The target was the flagellar protein FliT from Gammaproteobacteria.

Target sequence: MTFTADGWAQRIKLLRLMSVEMLELAQAGGWDQVTEWEAKRRRLLEELFQQTPPAELAPALEEAARAALASDARLLELACEERDRLGDYLKSFGQGRRVRHAYQTF

Starting nanobody, numbered sequentially along the chain: QVQLQESGGGLVQAGGSLRLSCAASGHISRIENIGWFRQAPGKEREFVGAINWRGGSTSYADSVKDRFTISRDNAKNTVYLEMNNLKPEDTAVYYCAAELVDTGNVPDPGYYGYWGQGTQVTVSS

The two are predicted to dock like this:
């Protein structure tokens, strides 16, 4: 589908907004939603880069794509922090289960 | 962030009516459109209709045009889907969803960022 200039502008706006919303979701712990949004944003990027944008919007598209990459870098940092925190929790939970089990088997 | 919650689903006889509700909360000022979608078992999610959050303009899929009506209660931040003359083919889980920009492609679920949990509508023959 060929987009009008307004249709291009709105989709570039959506691309930037999705990147911001994904960071907010990640900070609130909503990683399942982040995954869903990433897939939608990837689809949008593919859609936009299948066609030549209006010349006046090409810089905005490039900037929105760069912002998406910067957002991905930040998301990766947050995901690694969450993975590490969850791993520490599971270690504590496993230790608690072993202690409880030991008391119960005497 | 925006939270959406559907309610009002249930079992109804063919030819009957139901009204679904979609209550919006959180950062509702970010909403441009609320869309209704439905998904029957083994099928893809299908567009039903949508309403522009601020302007109130509506659009509908051809299959439900003249039977379904979408309206909004601004005081309650709630969108309604009134379904009349229901048919067994209308049986599905119904979802409301929020579009945060006006892409001009309201029927595409890929442009909707926030979704409700869904409510089951079953139309018996």
């Amino acid at each position: 589908m060929t987009f009008t200039a307004d249709g291009w502008a709105q989709r570039i706006k959506l691309l930037r907004l999705m990147s911001v919303e994904m960071l907010e979701l990640a900070q609130a712990g909503g990683w399942d939603q982040v995954t869903e949004w990433e897939a939608k944003r990837r689809r949008l990027l593919e859609e936009l880069f299948q066609q030549t944008p209006p010349a006046e919007l090409a810089p905005a598209l490039e900037e929105a794509a760069r912002a998406a990459l910067a957002s991905d870098a930040r998301l990766l940092e947050l995901a690694c922090e969450e993975r590490d925190r969850l791993g520490d929790y599971l270690k504590s939970f496993g230790q608690g289960r072993r202690v409880r089990h030991a008391y119960q088997t005497f | 962030q925006v939270q959406l919650q559907e309610s009002g689903g249930g079992l109804v006889q063919a030819g009957g009516s139901l009204r679904l509700s979609c209550a919006a909360s959180g950062h509702i000022s970010r909403i441009e459109n609320i869309g209704w979608f439905r998904q029957a078992p083994g099928k893809e999610r299908e567009f039903v209709g949508a309403i522009n959050w601020r302007g109130g303009s509506t659009s509908y899929a051809d299959s439900v045009k003249d039977r379904f009506t979408i309206s909004r209660d601004n005081a309650k931040n709630t969108v309604y889907l009134e379904m009349n003359n229901l048919k067994p083919e209308d049986t599905a889980v119904y979802y409301c969803a929020a579009e945060l920009v006006d892409t001009g492609n309201v029927p595409d679920p890929g442009y909707y960022g926030y979704w409700g949990q869904g409510t089951q509508v079953t139309v018996s023959s």

Nothing was measured at the bench; every structure and outcome here is a computed prediction.

The first design carried D108N, in the binder's CDR3 loop, where Asp108 had no stable contact with FliT. Predicted binding was stronger, and this design became the current lead. Asn108 found no lasting partner either, although binder Val101 gained packing against target Gln10. Removing the charge may have shifted the loop, but the contacts gave no direct explanation.

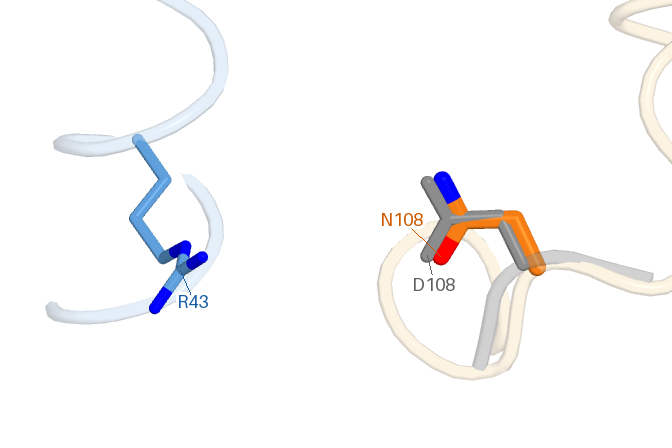
D108N near target Arg43, with the old side chain in gray, the new one in orange and target residues in blue. These views use one predicted model apiece and draw its polar contacts as dashes; the text counts only contacts that most of the models share.

V101D placed a carboxylate in CDR3 where Val101 had rested against target Gln10, Lys13 and Leu14. The design was a far poorer predicted binder, and it could not be placed reliably on FliT. Aspartate resembles valine in size, so the likely problem was burying a charge against leucine and the nonpolar parts of its neighbors.

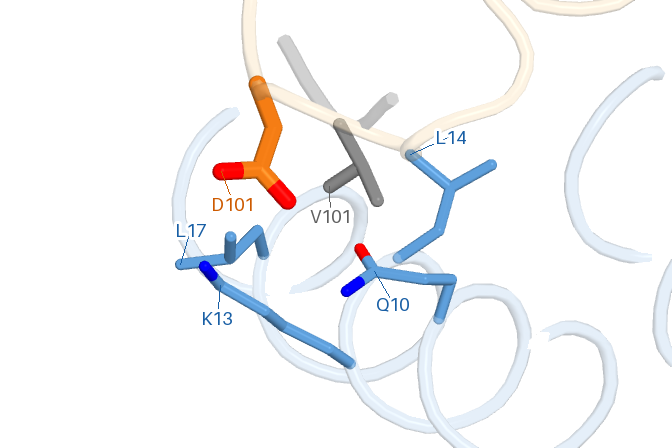
V101D with target Gln10, Lys13, Leu14 and Leu17.

Y111D replaced a CDR3 tyrosine that hydrogen-bonded to target Arg11 and Glu47 and lay against Arg11 and Leu14. The modelled interface deteriorated sharply. No dependable pose emerged, but aspartate probably lacked the reach and nonpolar surface of the ring, and Glu47 may have repelled it.

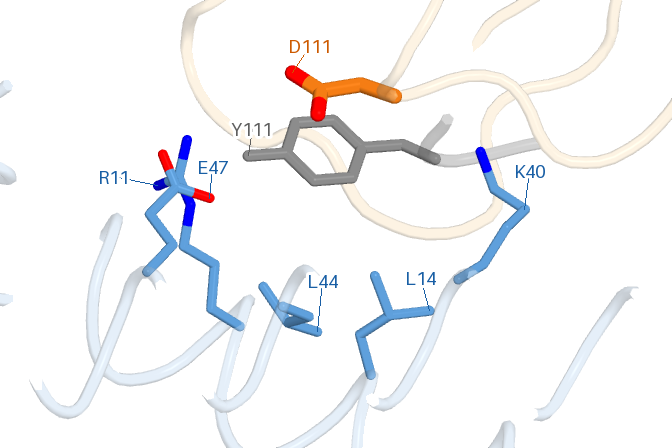
Y111D with target Arg11, Leu14, Lys40, Leu44 and Glu47.

Y111N put a neutral amide in place of the same tyrosine, between target Arg11, Leu14 and Glu47. This was computed to be highly unfavorable, and the binder's position was again uncertain. Because asparagine is uncharged, repulsion alone was unlikely to explain the aspartate result.

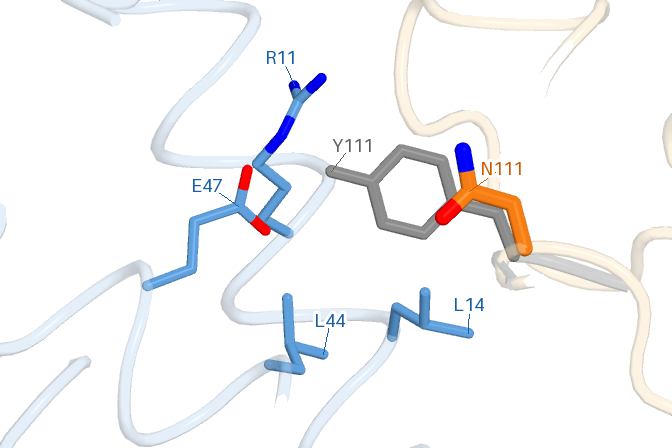
Y111N superimposed on the current lead's pose, with target Arg11, Leu14, Leu44 and Glu47.

With Y111K, a long, positive side chain replaced the ring that had linked target Arg11 and Glu47. Predicted binding was much weaker. The complex had no well-defined arrangement, suggesting that length and a charge complementary to Glu47 could not stand in for tyrosine.

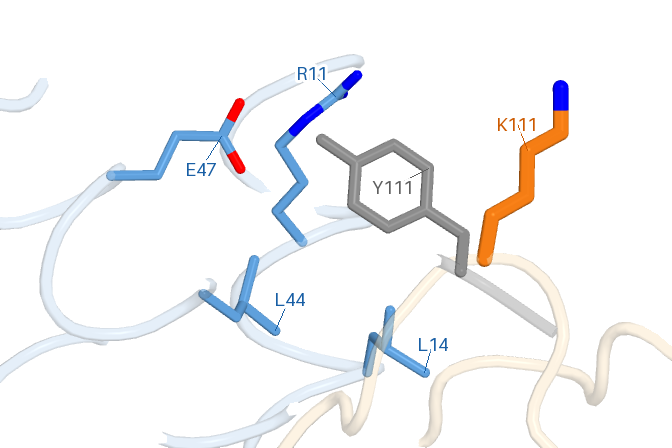
Y111K superimposed on the current lead's pose, with target Arg11, Leu14, Leu44 and Glu47.

L100Y enlarged the CDR3 leucine that sat against target Leu17 and Glu21. The modelled interaction got far weaker. There was no trustworthy pose to inspect, but a rigid aromatic ring may have been too large for the space beside this helix.

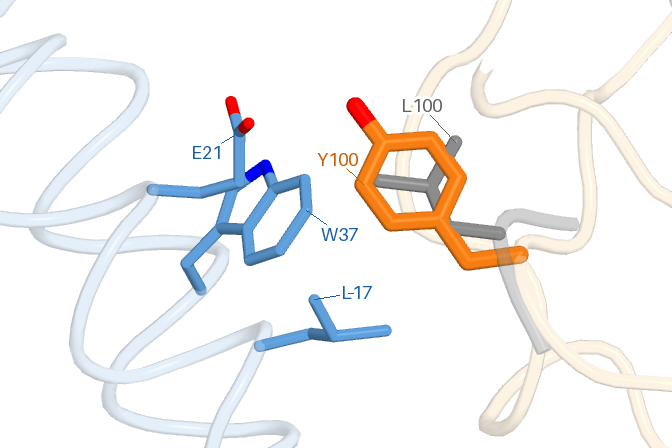
L100Y with target Leu17, Glu21 and Trp37.

In CDR1, R30Y exchanged an arginine that formed salt bridges with target Glu21 and Glu24. The result was a much poorer predicted binder, with no reliable placement. Tyrosine can donate a hydrogen bond, but it presumably could not replace a positive charge facing two carboxylates.

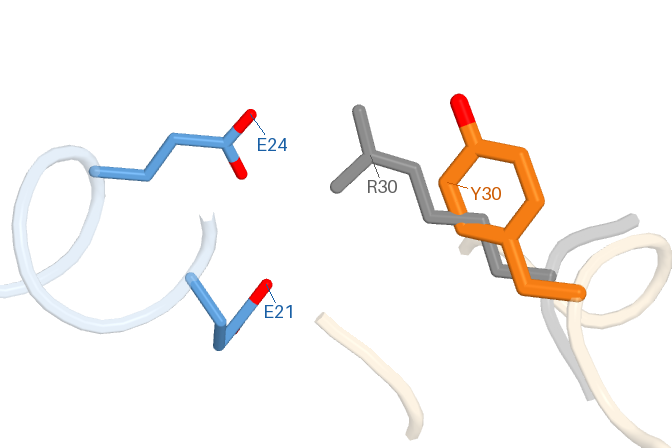
R30Y with target Glu21 and Glu24.

G110D added an acidic side chain at a CDR3 glycine that only grazed target Lys40. The modelled interface improved, and the substitution joined D108N in the current lead. Asp110 formed a salt bridge with target Arg43, probably drawing on a basic patch that glycine had left largely unused.

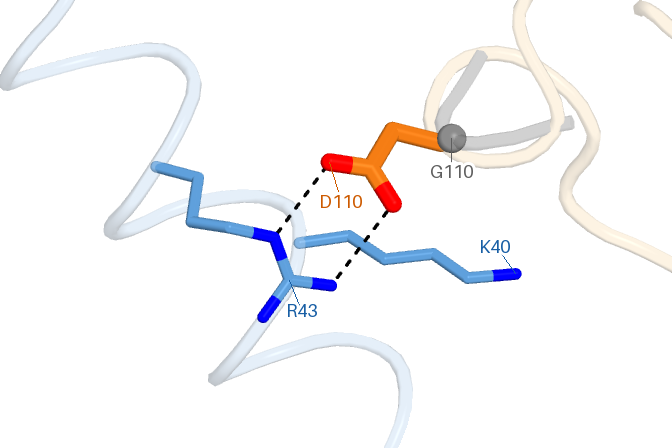
G110D with target Lys40 and Arg43.

Next door, P109E replaced a proline in marginal contact with target Lys40. It was computed to be favorable and was carried forward with D108N and G110D. Glu109 also just brushed Lys40, so no new contact explained the gain. Longer-range attraction to the basic patch or a less constrained backbone may have contributed.

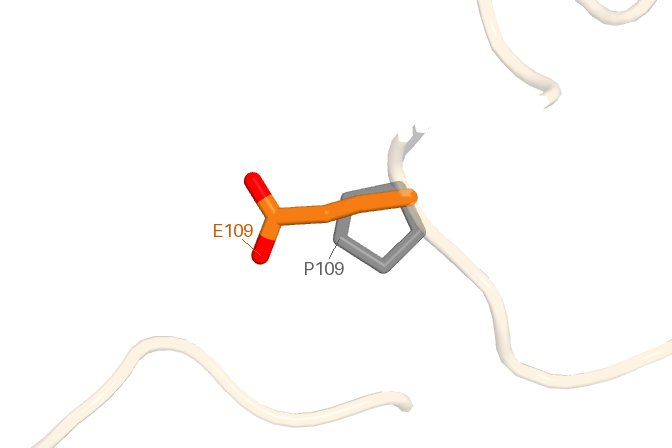
P109E, with no target residue near enough to be drawn.

Y111Q was made in this new lead, where Tyr111 still bonded to target Arg11 and Glu47 and packed against Arg11 and Leu14. Predicted binding was far weaker. Gln111 merely skimmed Leu14, and binder Leu100 lost contact with target Glu21, although binder Thr103 gained contacts with target Gln10 and Arg11. Even this longer amide apparently could not fill the ring's place.

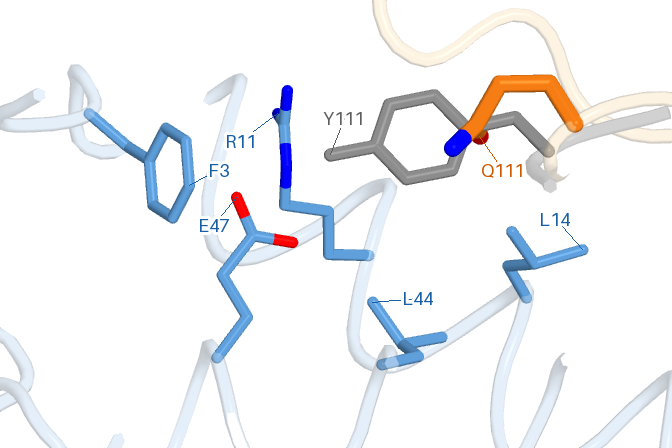
Y111Q with target Phe3, Arg11, Leu14, Leu44 and Glu47.

D110T neutralized the aspartate that leaned on target Lys40 and paired with Arg43. The modelled interaction got weaker. Thr110 kept the Lys40 packing and hydrogen-bonded to Arg43, which suggested that a neutral bond was worth less here than a salt bridge.

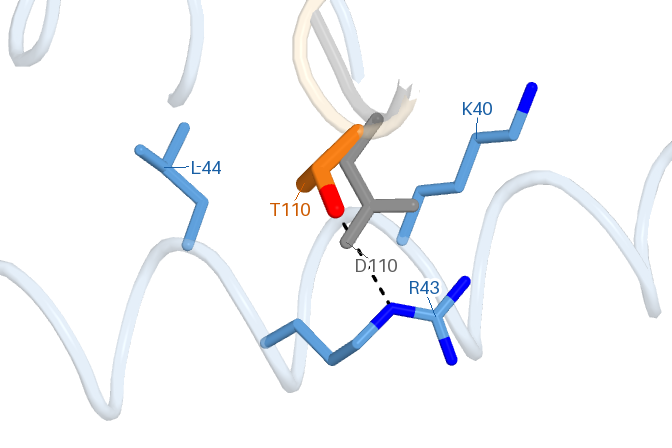
D110T with target Lys40, Arg43 and Leu44.

Y111K then returned, now alongside Glu109 and Asp110, replacing the tyrosine that touched target Arg11, Leu14 and Glu47. It was computed to be strongly unfavorable. This time Lys111 formed a salt bridge with Glu47, and the backbone of binder Thr103 bonded to Arg11. These gains evidently did not repay the loss of tyrosine's packing and its own bond to Arg11.

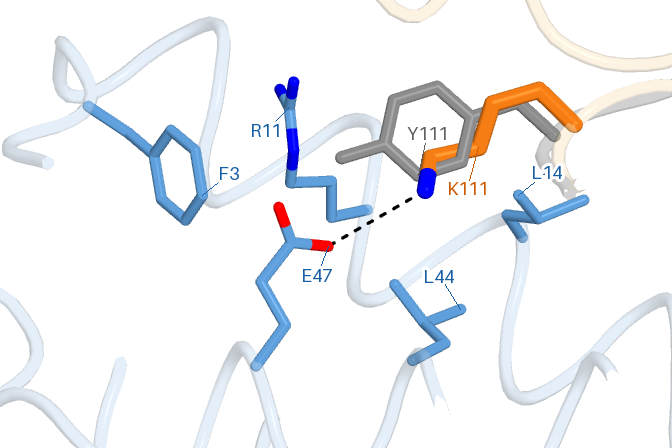
Y111K with target Phe3, Arg11, Leu14, Leu44 and Glu47.

Y114H put a smaller ring at the CDR3 tyrosine that hydrogen-bonded to target Glu21 and rested on Glu21 and Trp37. The modelled interface deteriorated greatly. His114 stayed against Trp37 but lost Glu21, despite new bonds elsewhere from binder Gln1 to target Glu24 and from binder Thr103 to target Arg11. Histidine was probably too short to reach where the hydroxyl had.

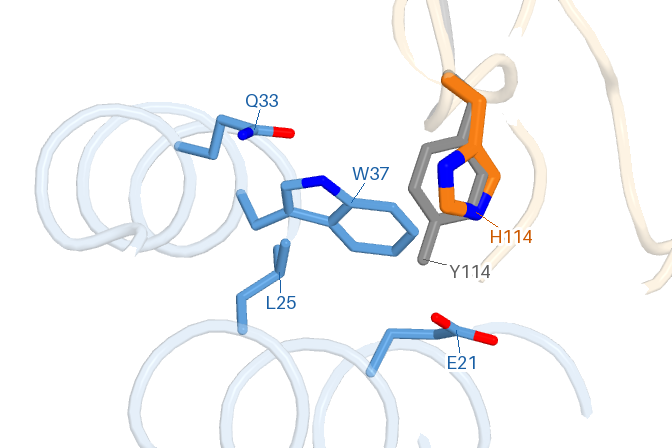
Y114H with target Glu21, Leu25, Gln33 and Trp37.

Y114V swapped the same partner of target Glu21 and Trp37 for a small, branched side chain. This design was a far poorer predicted binder. Val114 made no lasting contact, and although the same Gln1 and Thr103 bonds appeared, binder Gln1, Leu100 and Gly113 lost their contacts with target Leu25, Glu21 and Trp37, respectively. The ring may therefore also have helped seat its neighbors.

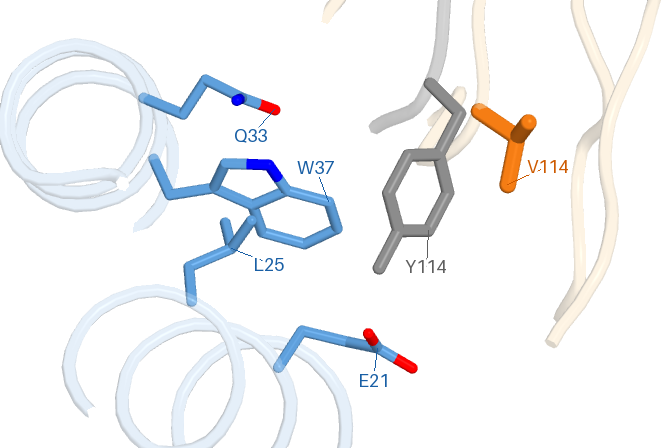
Y114V with target Glu21, Leu25, Gln33 and Trp37.

G113F introduced a phenyl ring at a CDR3 glycine whose backbone hydrogen-bonded to target Trp37. Predicted binding was much weaker. Yet Phe113 kept that bond and packed against target Leu14, Leu17, Met18, Glu21 and Trp37. Binder Glu109 also gained a backbone bond to target Lys40, while binder Gln1 left target Leu25. The contacts did not account for so large a drop; the added bulk may have strained the loop.

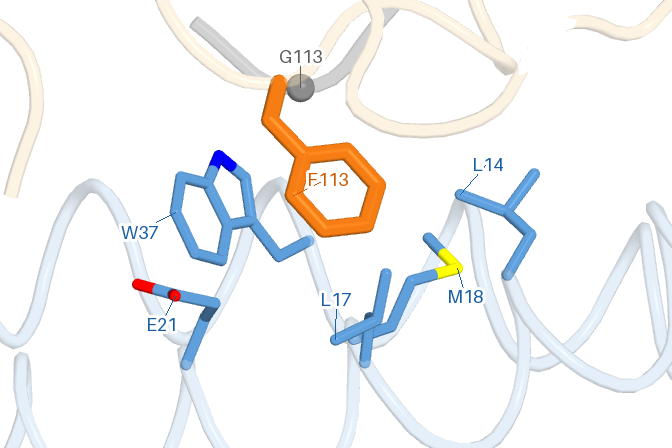
G113F with target Leu14, Leu17, Met18, Glu21 and Trp37.

Y111R set a guanidinium group where tyrosine had engaged target Arg11, Leu14 and Glu47. The modelled interaction got much weaker. Arg111 paired with Glu47 but brought its positive charge close to Arg11, and binder Asp110 lost its packing on target Lys40. Repulsion probably added to the cost of losing the ring.

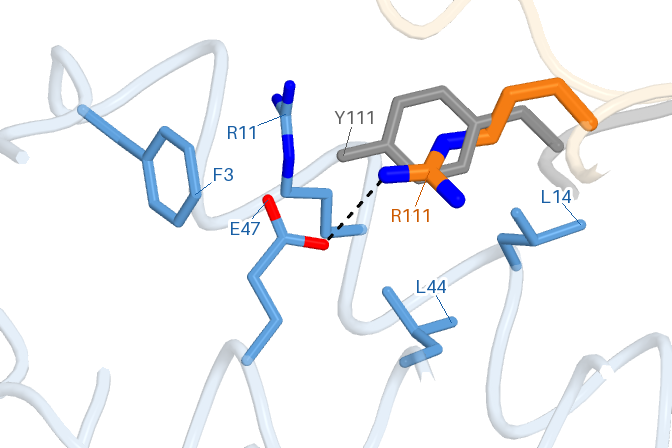
Y111R with target Phe3, Arg11, Leu14, Leu44 and Glu47.

R30V put a short nonpolar residue in place of the CDR1 arginine that bridged target Glu21 and Glu24. The substitution was computed to be unfavorable. Val30 had no stable partner, and binder Leu100 and Asp110 lost packing, though binder Thr103 gained its bond to target Arg11. The missing salt bridges were the likely cause, as with tyrosine, whose larger penalty came in an earlier lead.

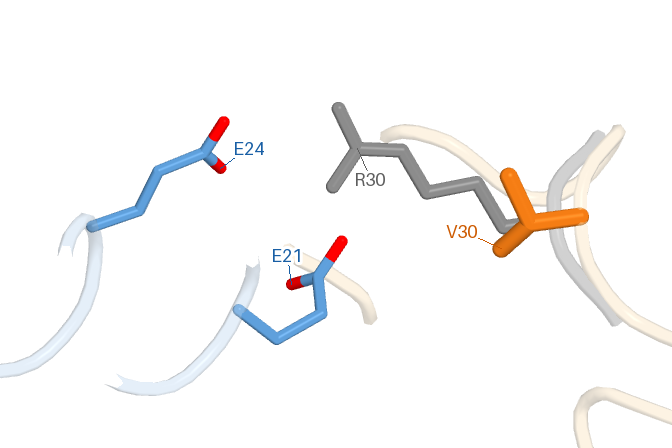
R30V with target Glu21 and Glu24.

D110Q gave a longer, neutral side chain to the position that touched target Lys40 and formed the salt bridge with Arg43. It produced a poorer predicted binder. Gln110 lay against Arg43 and hydrogen-bonded to it but left Lys40, while binder Thr103 again bonded to target Arg11. Together with the threonine result, this pointed to the negative charge as the useful feature.

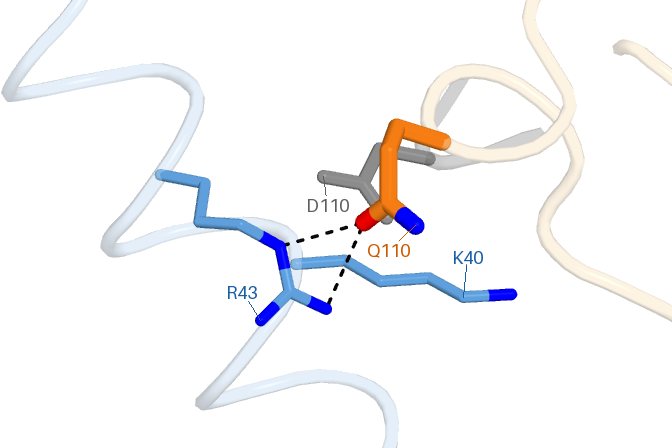
D110Q with target Lys40 and Arg43.

Y112Q changed a CDR3 tyrosine whose only steady contact was a backbone hydrogen bond to target Lys40. The modelled interface deteriorated severely, leaving the pose uncertain. Glutamine has the same backbone atoms, so that bond alone did not explain the result. The ring may have supported the shape of the loop.

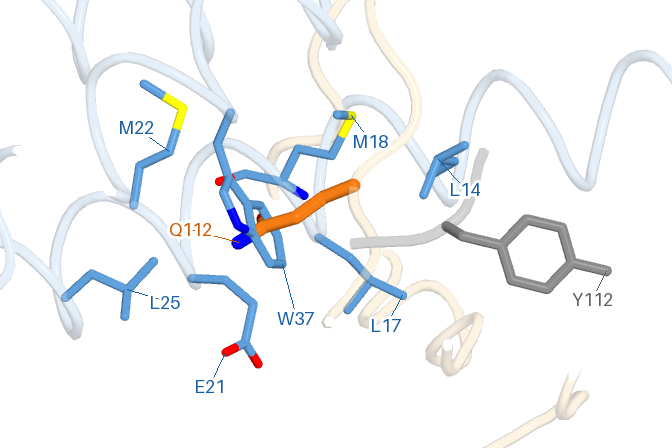
Y112Q superimposed on the current lead's pose, with target residues including Leu14, Leu17, Met18, Glu21 and Trp37.

The best design overall combined D108N, P109E and G110D. It was a far better predicted binder than the starting nanobody, and its interface was modelled with confidence.

Final sequence: QVQLQESGGGLVQAGGSLRLSCAASGHISRIENIGWFRQAPGKEREFVGAINWRGGSTSYADSVKDRFTISRDNAKNTVYLEMNNLKPEDTAVYYCAAELVDTGNVPNEDYYGYWGQGTQVTVSS

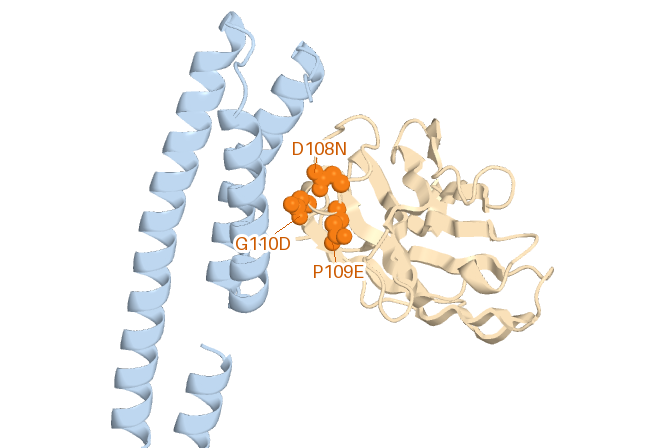
The final complex, with FliT in pale blue, the binder in pale orange and the side chains changed by D108N, P109E and G110D as orange spheres.

The predictions favored a binder that held FliT's helices mainly through CDR3. They called for tyrosines combining packing with hydrogen bonding at binder position 111, facing target Arg11, Leu14 and Glu47, and at 114, facing target Glu21 and Trp37. They also favored keeping the binder's aliphatic Leu100 and Val101, its aromatic Tyr112 and its small Gly113. Around this core they preferred complementary charges, with binder Arg30 against target Glu21 and Glu24 and binder Asp110 against target Arg43. Binder Asn108 and Glu109 helped for less clear reasons.

The predictions disfavored replacing those three tyrosines, adding aromatic bulk at 100 or 113, placing an acid at 101, or removing the charge at 30 or 110. Every predicted gain came at a loop position that had made little or no contact, while new contacts never made up for disturbing the core.